An exposed β-strand poses a double chemical problem: its backbone amides and carbonyls need hydrogen-bond partners once water is displaced, and its mix of greasy and polar side chains needs compatible neighbors. The site on this target, an L,D-TPase catalytic domain-containing protein from an Anaerolineaceae bacterium, consisted largely of such a strand and nearby loops.

Target sequence: MTEIEYHVQAIHLRFIQPEEFEPISPEVNPSDKRIDVSIALQTLTAYENDRVVLKTKVSTGIPDRRNIPGLISTNTPTGEFHVYSKMPSKHMGDGQLTSDLEAYKLPGVPWTTFFAPNGVAFHGTYWHDNFGMMMSHGCVNMRTEEAKWIFRWTTPVSAPEIWEQTGYGTLVIVK

Starting minibinder, 81 residues: GTAHIENEEDLKRLANRIGQETKEELERESGLPVKYQVDYDSISFEEDEEKGEAELTFQVFFNFSNLSLLVVPFLVHLRRR

Backbone model:
Amino acid sequence: MTEIEYHVQAIHLRFIQPEEFEPISPEVNPSDKRIDVSIALQTLTAYENDRVVLKTKVSTGIPDRRNIPGLISTNTPTGEFHVYSKMPSKHMGDGQLTSDLEAYKLPGVPWTTFFAPNGVAFHGTYWHDNFGMMMSHGCVNMRTEEAKWIFRWTTPVSAPEIWEQTGYGTLVIVK
Amino acid sequence: GTAHIENEEDLKRLANRIGQETKEELERESGLPVKYQVDYDSISFEEDEEKGEAELTFQVFFNFSNLSLLVVPFLVHLRRR
């Protein structure tokens, strides 16, 4: 089609002040920060050395015991990971290349901190409040204010002029 | 507005044009320099071939004088003329 009429809307605008990027506990050595996620308990615990600085309920991936080639599992992966990227806002899609699973789009997902392959991240949640229950497609869904806290607390440190901050960061253990 | 859309690169050009036009409007309204960045990985395009309509979504980051950040998710409704 050579010529197309279009109309533009802006939706879910977020104005973010620079103080919202202020790092939390920047004086603590980055190697002394760790996040533990318990899938069984649906909890996240953040440590500075052996001191708990946050403990909260989260929502991890809905169990998917099928191993279908070409289909991304909804399970939250277990193992040892490191934060590698963060974005103050992320459009999330289902990325599905095969049939059967319901397609979804999540525009403007707030305070996204990526730690595992296939875009698995801690992030805020505006579409449900069922924390302590498995609800996601692999990500660790958090209350938005707590996802913001994780975003600010973890390394690498981000800033308002950096729309995606990459780097080797905070240790994340999922069990 | 109007646009020529045949492929993925045309979608990226449209997204960037919208970002640039929005940057210019924001500069006029605020009186501050504004930088923008289109999140090209966020681009999603869905067609309704029966109606000759489509929907393009993406987000753009706008930074005001290296201080404040505005994140704008755009929804673009496209229709054949």

All structures and outcomes below were computed with a structural model, so they are plausible but have not been checked by experiment.

At the start, the binder's fifth strand paired with the target from E5 to I16, its first strand paired with target I4 and Y6, and its fourth reached the region around target S89 and W163.

## Mutant 1: R80Y

Binder R80, at the end of the fifth strand, only grazed target I4. Tyrosine was predicted to be harmless but no improvement, and the incumbent stayed. The ring rested against I4, while binder R81 lost its salt bridge to target E3 and its packing on E3 and E5. Gain and loss may have cancelled.

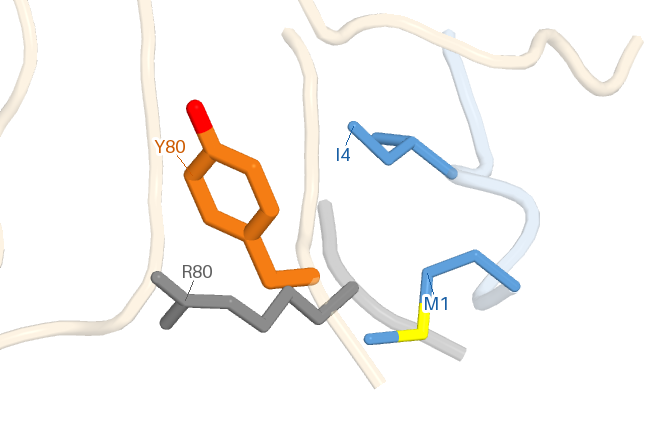
R80Y, with the old side chain in gray, the new one in orange, and target M1 and I4 in blue. In every panel, a dashed line is a polar contact in that particular model; the text follows the consensus of the predictions, so the two can differ.

## Mutant 2: V71H+L78N

In the same binder strand, V71 paired with target R14 and touched S89, while L78 covered target I4 and Y6. The double mutant was expected to be a weaker binder and was dropped. Its placement was uncertain. Swapping hydrophobic packing for polar groups was a plausible cost, but neither mutation could be singled out.

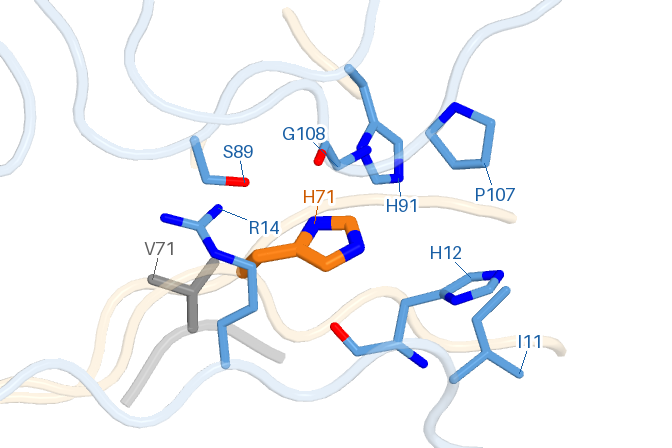
V71H, overlaid on the earlier design's pose, near target H12, R14, S89 and H91.

## Mutant 3: L70A

Binder L70, also in the fifth strand, lay against target L13 and F15. Shortening it to alanine was computed to be unfavorable, so leucine stayed. No reliable pose emerged, leaving lost packing in this background as only a guess.

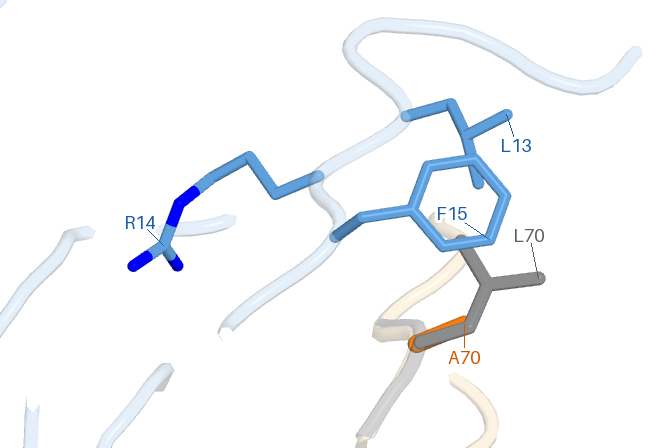
L70A beside target L13, R14 and F15.

## Mutant 4: I5T

Binder loop residue I5 leaned on target I4. With threonine, predicted binding was about unchanged, and the incumbent remained. The model could not place this mutant with confidence, so whether the contact survived was unclear.

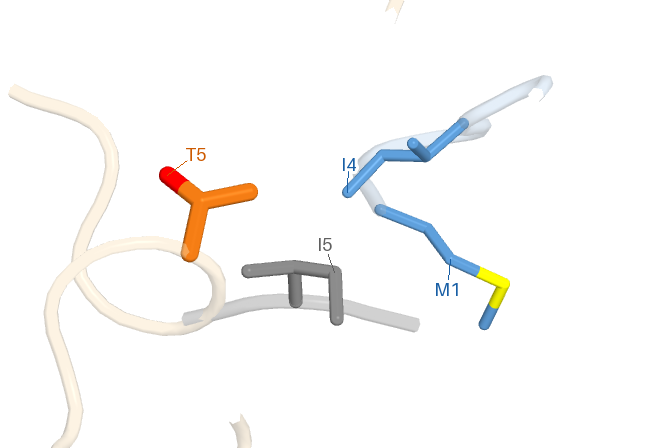
I5T with target M1 and I4.

## Mutant 5: P73N

Midway along the fifth strand, binder P73 hydrogen-bonded to the backbone of target I11 and touched I11 and H12. The asparagine mutant was expected to be a far stronger binder and became the incumbent. N73 paired with the backbones of both I11 and H12. Binder L75 gained contact with I11, though binder F74 lost target A10. Proline lacks a backbone NH, so restoring that donor probably helped complete the strand pairing.

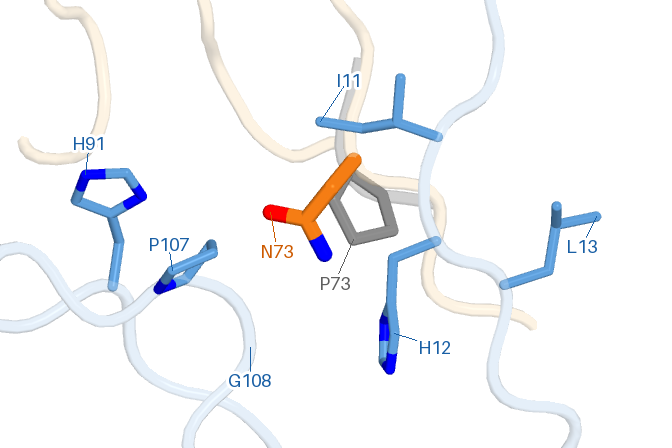
P73N among target I11, H12, P107 and G108.

## Mutant 6: L70Y

Tyrosine replaced the binder leucine lying on target L13 and F15. This was predicted to be helpful and was carried forward. Y70 kept both contacts and added target R14, suggesting that in this background the broad ring covered the strand better.

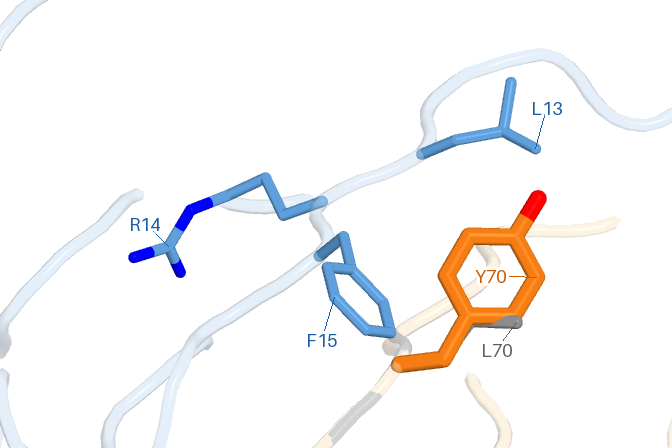
L70Y alongside target L13, R14 and F15.

## Mutant 7: Q37I+Y70A

Binder Q37, in the second strand, touched target W163, and binder Y70 spanned target L13 to F15. The pair of mutations was computed to be highly unfavorable and was discarded. I37 still met W163, but A70 kept only F15, and binder F64 and S68 both came off F15. Thinner packing there may have contributed, although the two mutations were not separated.

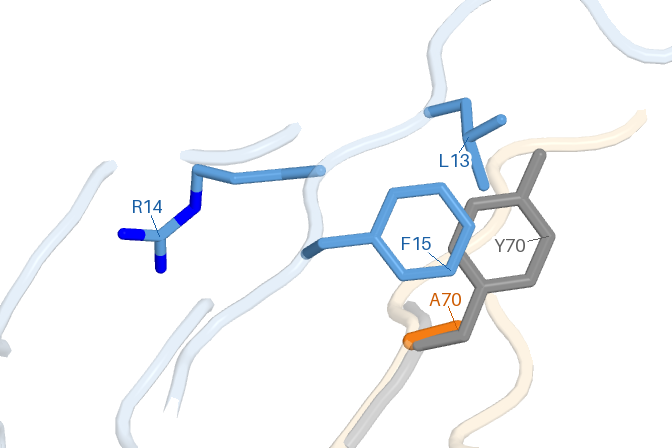
Y70A facing target L13, R14 and F15.

## Mutant 8: L67G

Early in the fifth strand, binder L67 sat against target P18 and P160. Removing the side chain was predicted to be helpful, and glycine joined the incumbent. G67 hardly reached either proline, so the contacts did not explain the gain. Relief of crowding or backbone strain was one possibility.

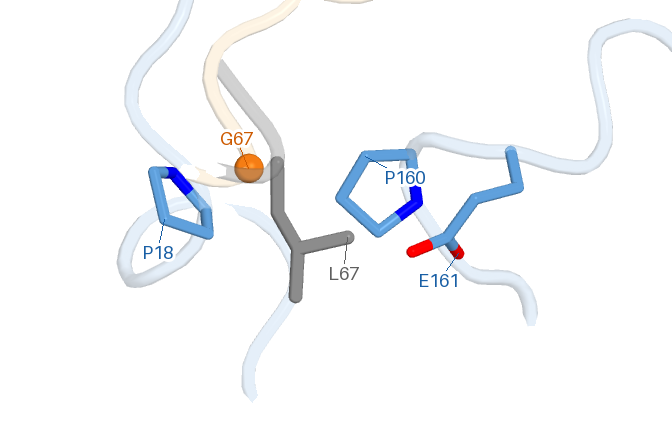
L67G near target P18, P160 and E161.

## Mutant 9: V71I

Binder V71, paired with target R14 and touching S89, was enlarged by one carbon. The mutation was computed to be neutral and was not kept. I71 additionally reached target P88, binder R17 met target Y6, and binder R81 formed a salt bridge with target E5. These extra contacts apparently added little.

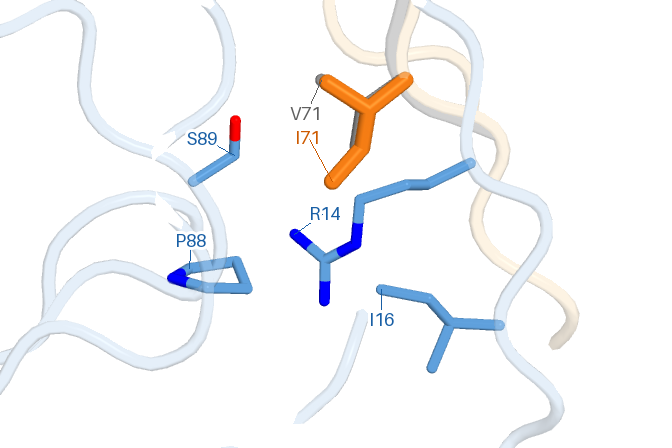
V71I amid target R14, I16, P88 and S89.

## Mutant 10: Y36F+Y70D

Binder Y36, in the second strand, brushed target W163, while binder Y70 covered target L13 to F15. Together the mutations were predicted to be harmful, and the incumbent stood. F36 had no lasting target contact. D70 kept F15 and hydrogen-bonded to target H12, but binder N73 lost its backbone bond to H12 and its packing on H12 and P107. Aspartate may have disturbed the pairing, though a role for Y36F could not be excluded.

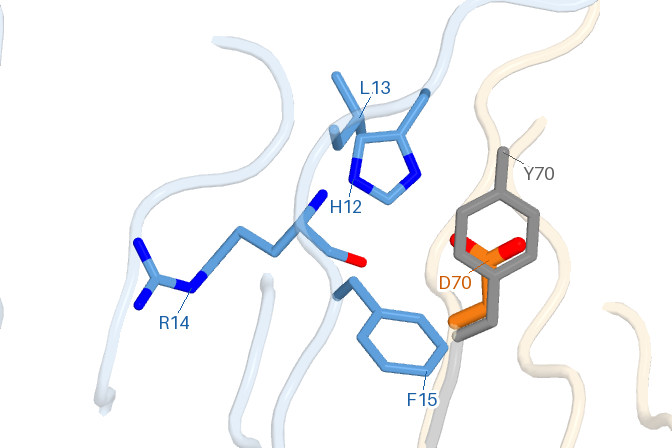
Y70D with target H12, L13, R14 and F15.

## Mutant 11: D39V

Binder loop residue D39 made only glancing contact with target M87. A much weaker binder was expected with valine, so aspartate stayed. V39 settled on target W163, while binder Q37 left that ring for the backbone of target E161, and binder S42 lost target H91. The new hydrophobic contact may have displaced a better arrangement.

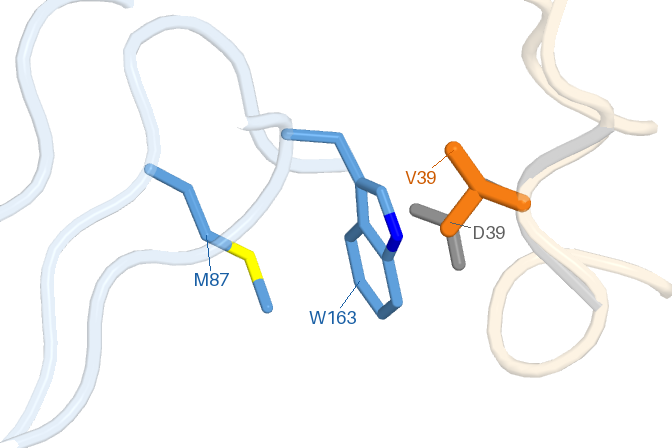
D39V near target M87 and W163.

## Mutant 12: L75T

In the fifth strand, binder L75 paired with target Q9 and rested on I11. Threonine was computed to be strongly unfavorable and was rejected. T75 kept the backbone bond but lost I11. Binder N73 also lost its bond to target H12, and binder Y70 slipped off target L13 and R14. Leucine's longer, nonpolar side chain probably steadied this whole stretch.

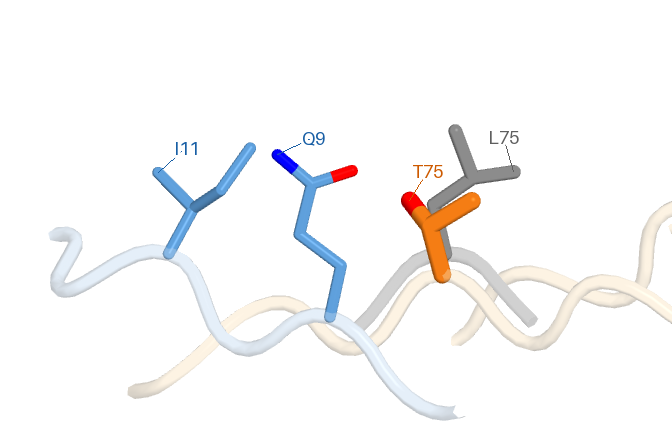
L75T opposite target Q9 and I11.

## Mutant 13: H77S

Farther along, binder H77 paired with target H7 and hydrogen-bonded to Q9. Serine was predicted to be harmless, without displacing the incumbent. S77 retained only the backbone pairing, and binder R17 gained packing on target Y6. The bond to Q9 therefore seemed dispensable.

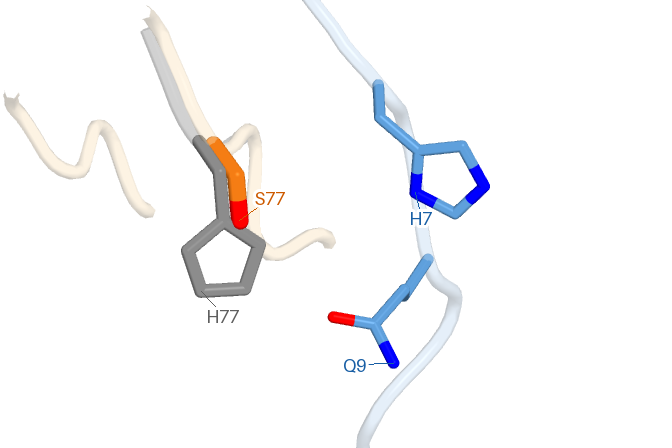
H77S beside target H7 and Q9.

## Mutant 14: A3R

In the first strand, binder A3 paired with target I4 and touched Y6. Arginine made little difference to predicted binding and was not adopted. R3 merely skimmed I4, binder R17 lost a hydrogen bond to Y6, and binder R81 came off I4. The contacts did not explain this tolerance.

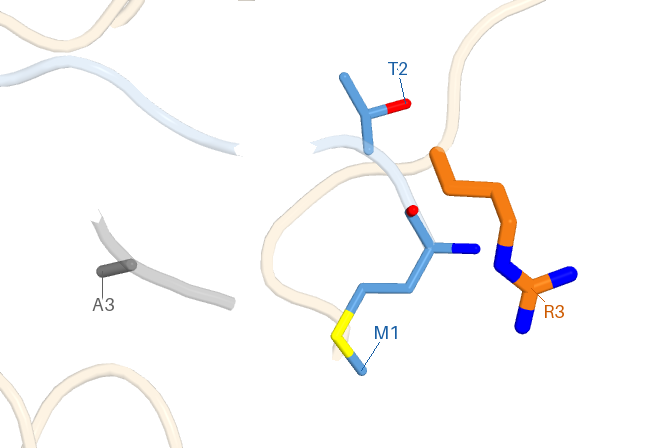
A3R, with the old binder overlaid on the new pose, near target M1 and T2.

## Mutant 15: S68V+Y70A

In the fifth strand, binder S68 touched target F15 and hydrogen-bonded to Q17, while binder Y70 lay across target L13 to F15. This combination was computed to be favorable and became the incumbent. V68 only brushed target F15 to P18, and A70 touched F15 alone. Elsewhere, binder H4 and T57 gained hydrogen bonds to the target's T2 backbone and H91, respectively, and binder Q59 met target K90. The binder may have reseated itself, but neither mutation could be credited alone. Given the earlier alanine mutants, the preference at position 70 probably depended on the surrounding sequence.

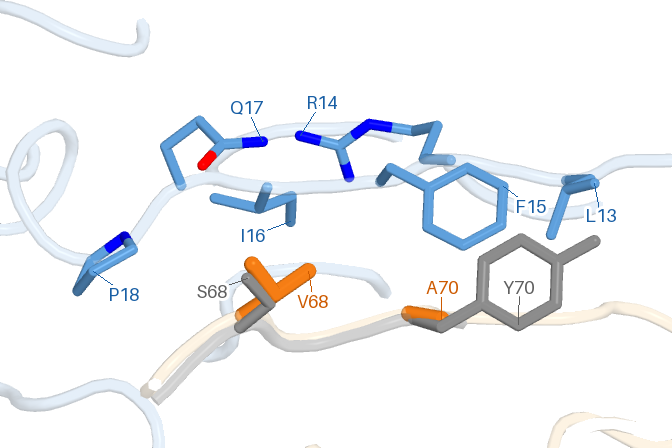
S68V+Y70A along target L13 through P18.

## The resulting design

Mutant 15 was the best overall. It differed from the start by L67G+S68V+L70A+P73N and was expected to be a far stronger binder, with a confidently modelled interface.

Final sequence: GTAHIENEEDLKRLANRIGQETKEELERESGLPVKYQVDYDSISFEEDEEKGEAELTFQVFFNFSNGVLAVVNFLVHLRRR

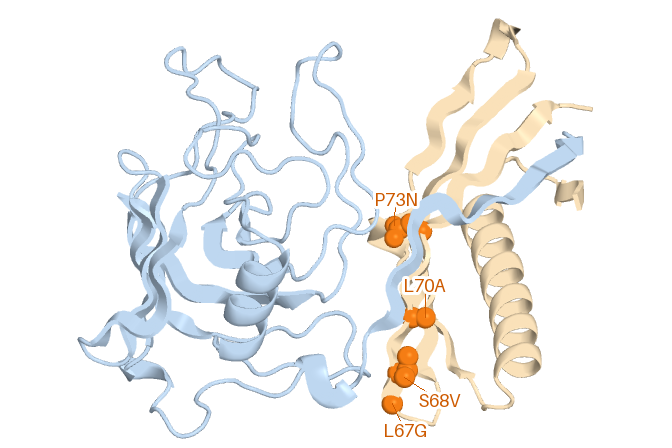
The whole final complex, with the target in pale blue, the binder in pale orange, and side chains that differ from the start as orange spheres.

Above all, the predictions favored continuous backbone pairing with target E3 to I16, through binder positions 69, 71, 73, 75, 77, 79 and 81, with asparagine rather than proline at 73. Hydrophobic side chains lined that pairing: binder L75 on target I11 had the clearest support, while L69, F74, V76 and L78 covered other parts of the strand. Beside it, the favored design kept binder Q37, F61 and N63 against target W163, with aspartate at 39 and glycine at 67.

Binder positions 3, 77 and 80 tolerated the replacements tried, 71 accepted isoleucine, and 70 suited tyrosine or alanine depending on context. The predictions argued against threonine at 75, valine at 39, and the combinations that put polar residues at 71 and 78 or aspartate at 70.